# Side-chain swaps in a nanobody against a Bacillus Rieske domain-containing protein

The target, a Rieske domain-containing protein from Bacillus, is modelled with this sequence: MNRQDFFKEMRKGLFSTIRTVSEPFVDEEIEKLEKTADSMLGIRWMFVCQMDTEFSKVNEYFINGKPIYIIHANGNMRALSGICPSCSNLLNLSNLLLTCKCFNCSKDYNFQTESGNLAFEELPILLKSGGYYIGLKR

The starting binder is a 117-residue nanobody: QVQLQESGGGLVQAGGSLRLSCAASGSLGILALLGWYRQAPGKQRELVAVILTSITGDADSVKGRFTISRDNAKNTVYLQMDSLRPEDTAVYYCNAINLIEDFRSYWGQGTQVTVSS

Computed backbone of the complex, before any changes:
């Protein structure tokens, strides 16, 4: 089995088992990505939470004073900036309604219906041996 | 398996512009690390621009002249090259690394860019 076939055939549960056996290999690729992010993208990786965190569909964190949304749905993880990309105002999240608004731009998004006219700045998210990290531009 | 195909290369006069495209045959994940590399004759391959989600960077050798972008709906990565110089003459390669499923690196076959004086 070559390296590409090995990773292609993994499922998340099966990946966890195989990853334990091949963890140094995965960590090497993560190091290469961090080097690229540092040298070319100007990204700093910031710790968000531990691997065993129980996520709601939308989760809010504050990292270096910046609001960050972690979206967990259908086995997928995304990280979004809680700052409007158009006007730089703080977005207003309702965890009860699963909606987000920029009151300055009068734009909104509904995370349940996955619809709306509010665009988000998407942030890199990476699972490392210490937990989840997001990439922030320095 | 994702296959990458570059296009948009060609001959251009110094000071001119070109836009390279890199089409993927399969879905590139949101967390794919996408890059443009170039290789001039007798030189090592050089990373010139990179994008991860919405965050972009360019190499000092092309600082402010090249802009990488992506269109997720079209599974396509672009390199807008402005203020081209003869030193930008090279074969340009698209690269993608899938960060979620397999950490596999995918490369295109390259497209030639030639900048004349």
């Amino acid at each position: 089995m070559n390296r590409q076939d090995f990773f292609k055939e993994m499922r998340k549960g099966l990946f966890s088992t195989i990853r334990t056996v091949s963890e140094p290999f995965v960590d090497e690729e993560i190091e290469k990505l961090e080097k690229t992010a540092d040298s070319m993208l100007g990204i700093r990786w910031m710790f968000v939470c531990q691997m065993d965190t129980e996520f709601s569909k939308v989760n809010e964190y504050f990292i270096n004073g910046k609001p960050i949304y972690i979206i967990h749905a259908n086995g997928n993880m995304r990280a979004l900036s809680g700052i409007c990309p158009s006007c730089s105002n703080l977005l207003n999240l309702s965890n009860l309604l699963l909606t987000c608004k920029c009151f300055n731009c009068s734009k909104d998004y509904n995370f349940q219906t996955e619809s709306g006219n509010l665009a988000f700045e998407e942030l890199p998210i990476l699972l490392k041996s210490g937990g989840y990290y997001i990439g922030l531009k320095r | 398996q994702v296959q990458l195909q570059e296009s948009g290369g060609g001959l251009v006069q110094a000071g001119g512009s070109l836009r390279l495209s890199c089409a993927a045959s399969g879905s590139l994940g949101i967390l794919a690390l996408l890059g443009w590399y170039r290789q001039a004759p007798g030189k090592q391959r050089e990373l010139v621009a990179v994008i991860l989600t919405s965050i972009t960077g360019d190499a000092d050798s092309v600082k402010g002249r090249f802009t990488i972008s992506r269109d997720n709906a079209k599974n396509t990565v672009y390199l807008q090259m402005d203020s081209l110089r003869p030193e930008d003459t090279a074969v340009y390669y698209c690269n993608a690394i899938n960060l979620i499923e397999d950490f596999r690196s995918y490369w295109g076959q390259g497209t030639q860019v030639t900048v004349s004086s």

Numbering runs sequentially along each chain and follows no antibody scheme. All structures and binding outcomes here are computed, not measured.

The site combines a target helix, bearing Ile30, Leu33, Met40 and Leu41, with a loop and strand running from Glu122 to Ile125. The binder's CDR1 reaches Glu122 and Ile125, CDR2 lies between Leu41 and Pro124, and CDR3 meets the helix. Each trial is compared with the baseline, the best design so far.

## Trial 1: G57W/R104Y

The binder's Gly57, in CDR2, grazes the target's Met40 and Leu41, while Arg104, in CDR3, lies near the like-charged target Lys8. Replacing both with aromatics is predicted to impair binding severely. The model finds no reliable pose. Tryptophan may not fit where glycine sits, but either swap could be responsible.

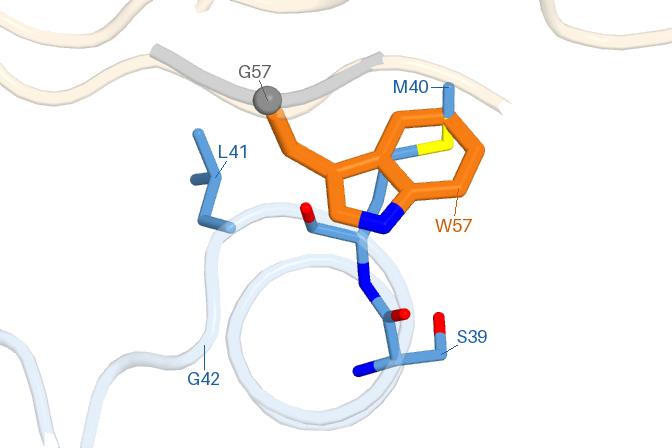
G57W, laid onto the earlier pose beside target Met40 and Leu41, with the old residue gray, the new one orange and the target blue. Each close-up shows one of several predicted models, with close polar atoms joined by dashes; the text counts only contacts that most of the models share.

## Trial 2: T53P/R104H

The binder's Thr53, in CDR2, lies against target residues 122–124 and hydrogen-bonds to the Glu122 backbone. It becomes proline, and Arg104 becomes histidine. Predicted binding is greatly reduced, again without a trustworthy pose. Both trials so far remove Arg104, so its loss may matter, although neither isolates it.

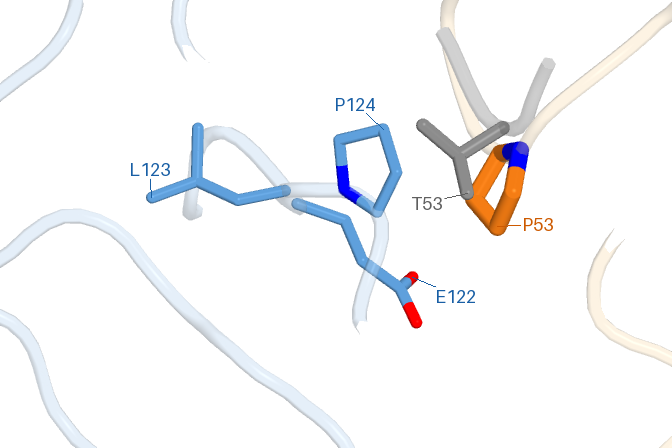
T53P beside target Glu122, Leu123 and Pro124.

## Trial 3: L31N

Leu31, in the binder's CDR1, rests on the target's Ile125. With asparagine there, the design is far superior by the score and becomes the baseline.

Asn31 still touches Ile125 and adds hydrogen bonds to the backbones of target Met77 and Ile125. Its amide probably satisfies exposed peptide groups, as leucine cannot. The binder's Leu99 also gains a backbone hydrogen bond with target Leu127, while Thr53 and Ser54 lose their bonds to Glu122.

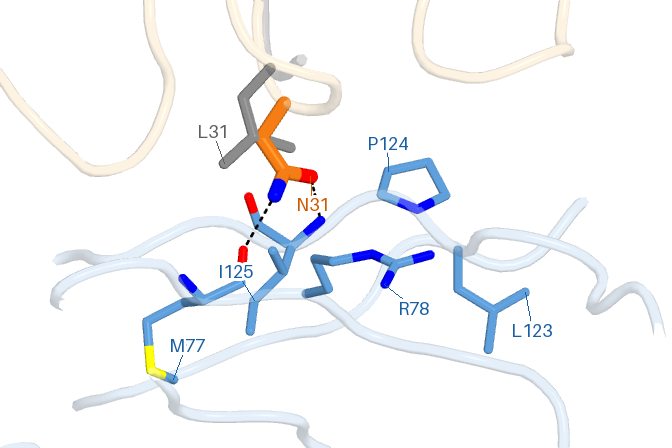
L31N beside target Met77 and Ile125.

## Trial 4: I100Y

The binder's Ile100, in CDR3, contacts target Met77 and Ile125. Tyrosine in its place is predicted to impair binding. The ring touches Met77 and Tyr132, but the pose moves and the backbone bond to Leu127 disappears. Tyrosine may be too bulky to sit here without displacing the loop.

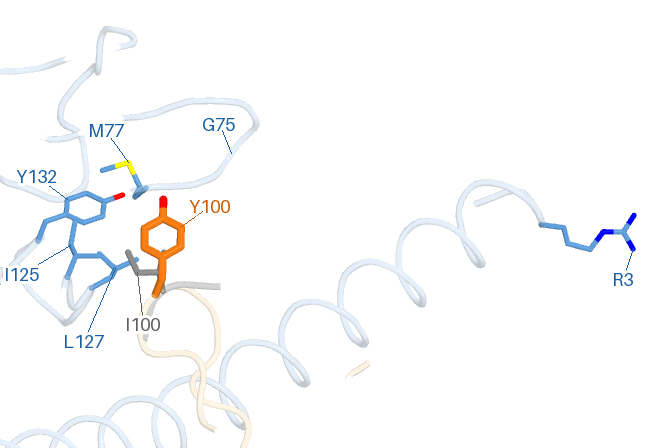
I100Y among target Met77, Ile125, Leu127 and Tyr132.

## Trial 5: L99D

Leu99, in CDR3, nestles against the target's Leu33, Trp45 and Leu126 and bonds to the Leu127 backbone. The aspartate variant is less likely to bind, by the model. The binder shifts, and Asp99 holds no lasting contact. Burying a carboxylate among hydrophobic groups is costly, which probably explains its withdrawal.

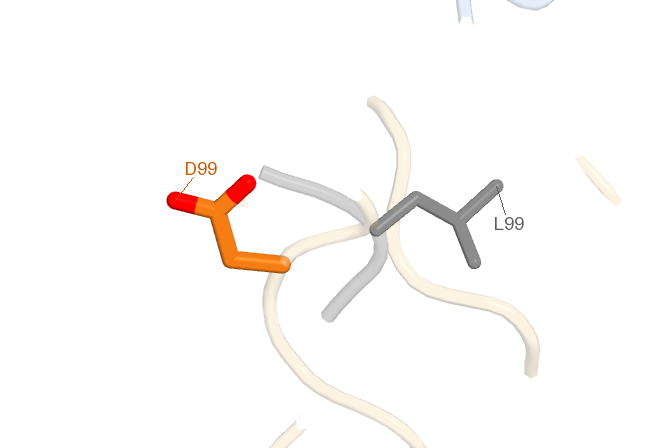
L99D, with the old binder laid onto the new pose and no target residue near enough to draw.

## Trial 6: L52V/T53L

In CDR2, Leu52 touches target Leu41, Trp45 and Pro124, and Thr53 touches Glu122 and Pro124. Shortening the first to valine and changing the second to leucine is predicted to improve binding, and both swaps join the baseline.

Val52 keeps only Pro124, whereas Leu53 covers Glu122, Leu123 and Pro124. The binder's Ile30 also reaches target Arg78. With threonine's hydrogen bond already gone, a larger nonpolar side chain may use this surface better, though the credit belongs to the pair.

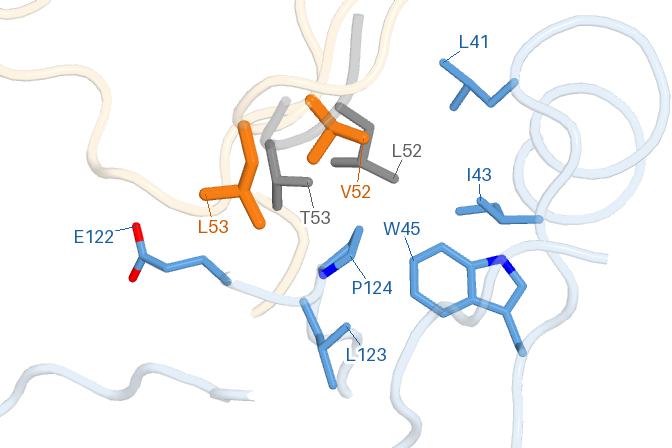
L52V/T53L beside target Leu41, Trp45 and residues 122–124.

## Trial 7: I55R/D58Y

The CDR2 residue Ile55 lies on target Leu41, Ile43 and Pro124, while Asp58 only brushes Met40. Swapping in arginine and tyrosine leaves the design inferior by the score.

Arg55 keeps Ile43, forms a salt bridge with target Glu121 and bonds to the Gly135 backbone, but gives up Leu41 and Pro124. Tyr58 stays peripheral, and CDR3 loses the baseline's hydrogen bonds to target Arg3. The new polar contacts apparently do not repay these losses.

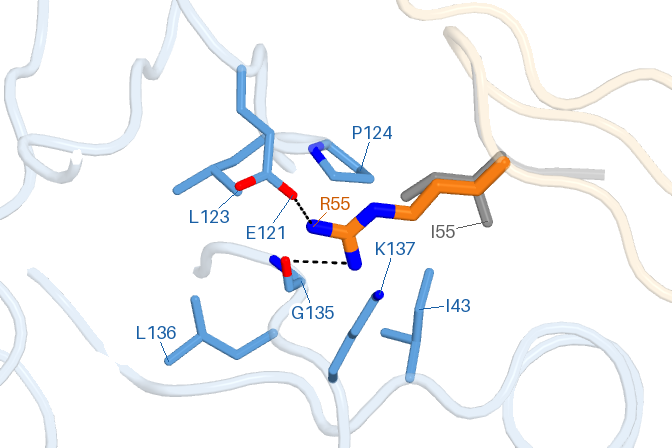
I55R near target Ile43, Glu121 and Gly135.

## Trial 8: N31V/L53R

The binder's Asn31 bonds to the backbones of target Met77 and Ile125, and Leu53 covers residues 122–124. With valine and arginine in their places, predicted binding is sharply reduced. No credible pose emerges. Valine cannot make the amide's hydrogen bonds, and arginine may suit leucine's niche poorly despite the nearby Glu122; their effects cannot be separated.

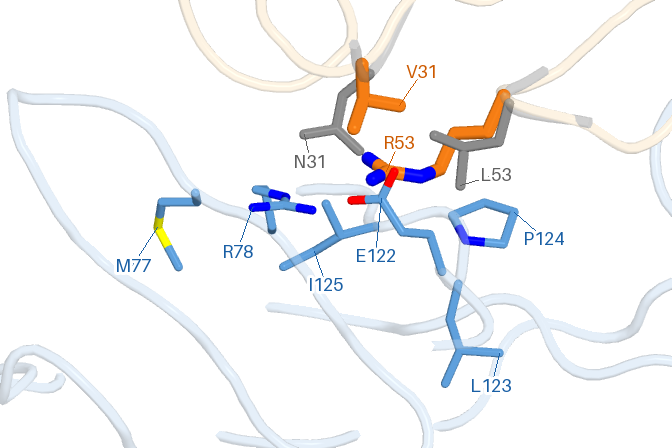
N31V/L53R, laid onto the earlier pose near target Met77, Glu122 and Ile125.

## Trial 9: L99M/E101R

In CDR3, Leu99 now contacts target Ile125 and Leu126 and bonds to Leu127; both it and Glu101 bond through their backbones to Arg3. Methionine and arginine at these positions are predicted to impair binding.

Met99 keeps the Leu127 bond and meets Leu33, Trp45 and Leu126. Arg101 merely skims Gly75 and Asn76, and the Arg3 bonds vanish. Repulsion between the arginines is plausible, so methionine need not be at fault.

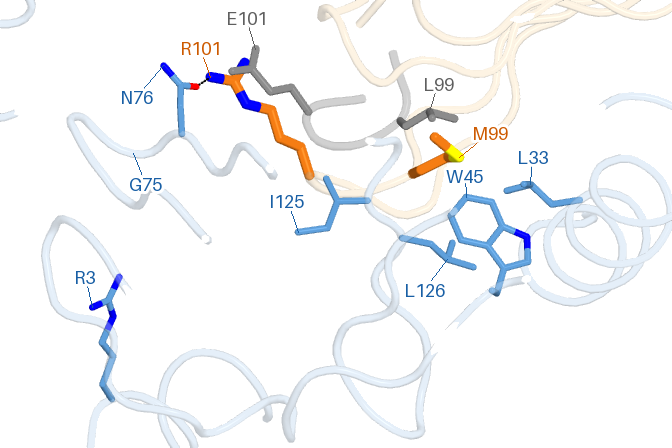
L99M/E101R with target Arg3, Leu33, Trp45 and Leu126.

## Trial 10: L53P/D58G

Here the binder's Leu53, spanning target residues 122–124, becomes proline, and Asp58, at the edge of Met40, becomes glycine. By the model, binding is less likely.

Pro53 retains Glu122 and Pro124 but misses Leu123, and the binder's Ser54 regains its bond to Glu122. Proline can thus be accommodated, but perhaps covers too little surface. Gly58 could also contribute by loosening the loop.

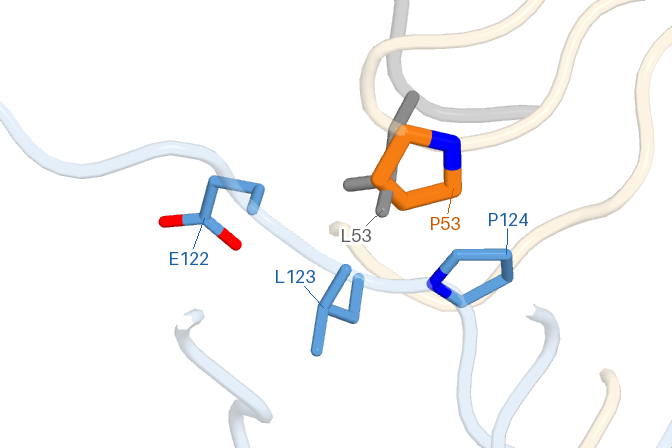
L53P against target Glu122, Leu123 and Pro124.

## Trial 11: A59M

Ala59, in CDR2, makes only glancing contact with target Met40. Lengthening it to methionine reduces predicted binding. Met59 gains no real packing, and the distant CDR3 loses its Arg3 bonds. The local contacts do not explain the result.

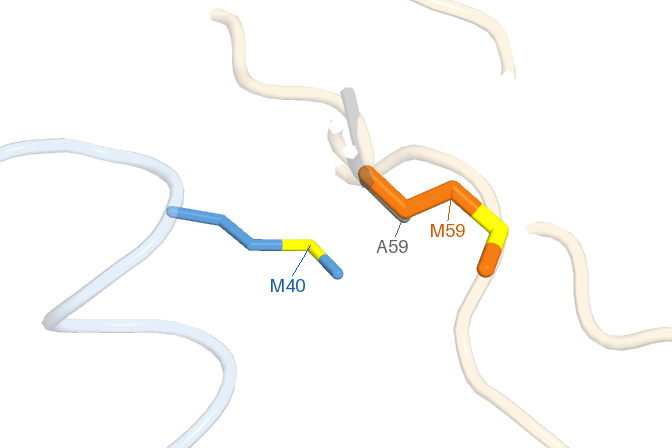
A59M near target Met40, with the old binder laid onto the new pose.

## Trial 12: I30L/T56E

The binder's Ile30, in CDR1, leans on target Arg78, and Thr56, in CDR2, skirts Met40 and Leu41. The leucine and glutamate variant is inferior by the score.

Leu30 leaves Arg78 and hardly reaches Glu122, while Glu56 remains marginal. The pose shifts and the Arg3 bonds break. Either the altered branching or a charge beside nonpolar residues might be the cause.

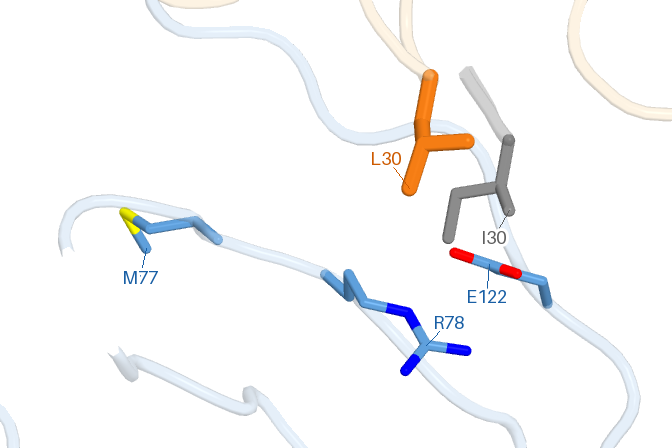
I30L near target Met77, Arg78 and Glu122.

## Trial 13: S105E

Ser105, in CDR3, has no persistent target contact. With glutamate there, predicted binding is essentially unchanged, and the baseline stands. Glu105 finds no steady partner either, so its charge probably stays in solvent.

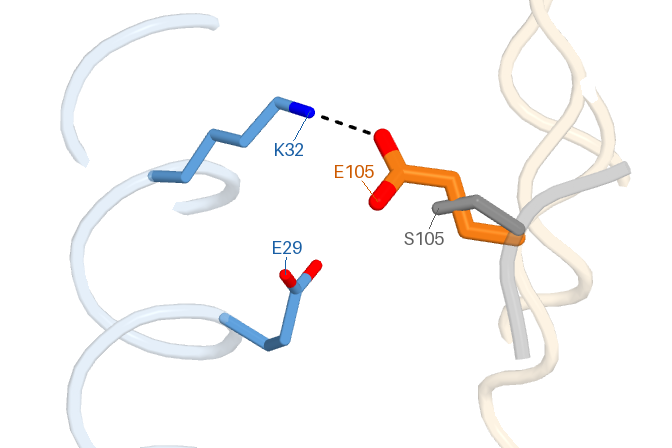
S105E near target Glu29 and Lys32.

## Trial 14: L33I/I100L

The binder's Leu33, in CDR1, lightly touches the target's Leu33 and Leu41, while Ile100 sits on Met77 and Ile125. Exchanging each for its isomer improves predicted binding, giving a new baseline.

Ile33 makes only faint contacts, but Leu100 settles against target Met77, Leu126 and Tyr132. The binder's Ile97 and Leu99 gain the target's Leu33 and Ile30, respectively. Leucine's branching may seat CDR3 better, although neither swap is tested alone. Residues 99 and 101 lose their Arg3 bonds, which therefore seem dispensable.

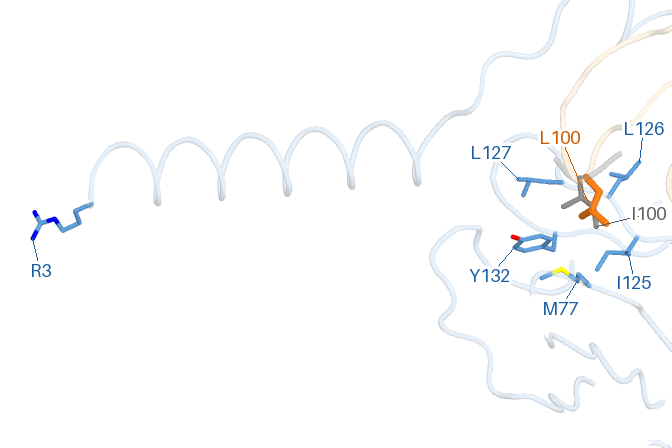
I100L among target Met77, Leu126 and Tyr132.

## Trial 15: I97L

Ile97, in CDR3, lies along the target helix at Ile30, Leu33 and Glu34. Leucine performs about equally by the score, and isoleucine is retained. The contacts are the same, suggesting that this surface accepts either shape.

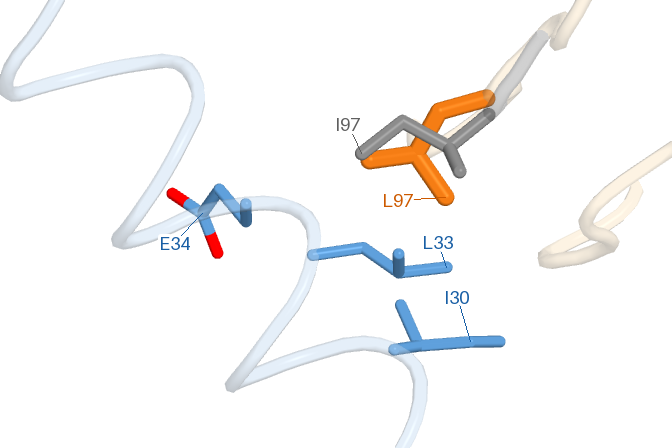
I97L against target Ile30, Leu33 and Glu34.

## Trial 16: I55L/S105T

The binder's Ile55 contacts target Leu41, Ile43, Pro124 and Lys137, and Ser105 now touches target Ile30. Changing them to leucine and threonine is predicted to impair binding.

The pose moves, Leu55 keeps only Pro124, and Thr105 loses touch with the target. Together with the arginine variant, this suggests that position 55 depends on isoleucine's shape, though both trials include another swap.

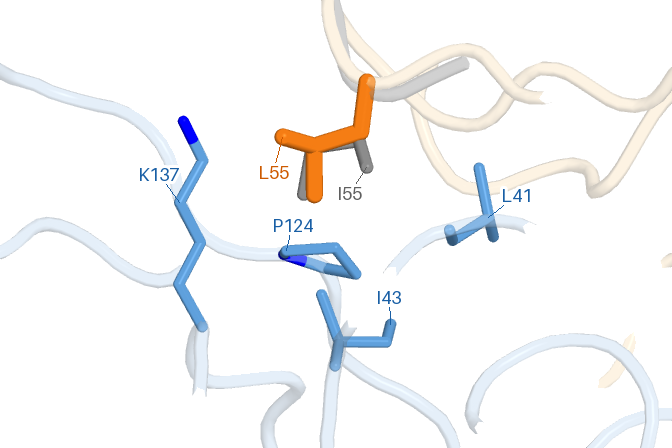
I55L near target Leu41, Ile43, Pro124 and Lys137, with the old binder laid onto the new pose.

## Trial 17: T56I/L100M

The binder's Thr56 borders target Leu41 and Lys137, and Leu100 contacts Met77, Leu126 and Tyr132. With isoleucine and methionine, the design is less likely to bind, by the model.

Ile56 adds little. Met100 trades Leu126 for Ile125 and Leu127, the pose shifts, and Leu99 leaves the target's Ile30 and Glu34. Like tyrosine, the longer methionine may unseat CDR3, though Ile56 could share the blame.

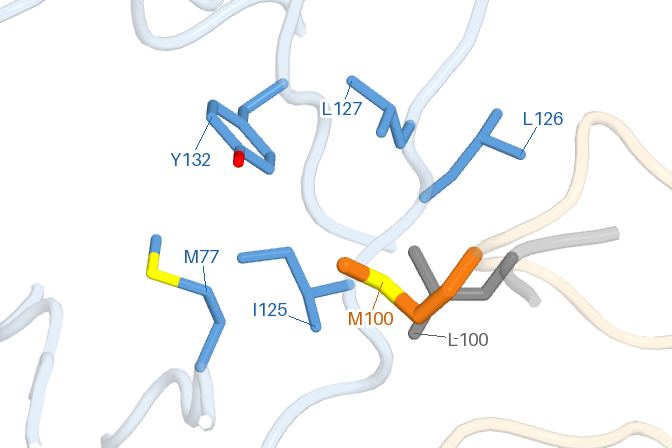
L100M among target Met77, Ile125, Leu127 and Tyr132.

## The resulting design

The best design comes from trial 14 and carries L31N/L33I/L52V/T53L/I100L. It is far superior to the start by the score, and its interface is predicted with confidence.

Its sequence is: QVQLQESGGGLVQAGGSLRLSCAASGSLGINAILGWYRQAPGKQRELVAVIVLSITGDADSVKGRFTISRDNAKNTVYLQMDSLRPEDTAVYYCNAINLLEDFRSYWGQGTQVTVSS

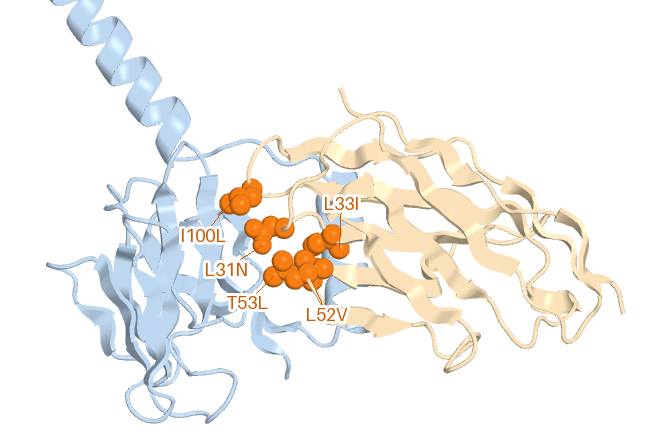
The whole final complex, with the target pale blue, the binder pale orange and the changed side chains as orange spheres.

## What this target wants from a binder

The predictions favor a largely hydrophobic interface secured by hydrogen bonds to the target backbone. The clearest preference is for asparagine at binder position 31, bonding to target Ile125.

In CDR2, they favor aliphatic residues: Val50 and Val52 by target Leu41, Leu53 across residues 122–124, and Ile55 between Leu41, Ile43 and Pro124. In CDR3, they favor isoleucine or leucine at 97 on the helix, Leu99 against Leu126 with its backbone bonded to Leu127, and Leu100 by Met77 and Tyr132. The binder's framework residues Tyr37, Leu47 and Trp107 cover more of the helix.

The predictions disfavor aspartate at 99 and tyrosine at 100. On weaker evidence from paired swaps, they also disfavor arginine at 53 or 55, proline at 53 and replacing Arg104. None of the variants with larger side chains at peripheral positions 56–59 improves predicted binding.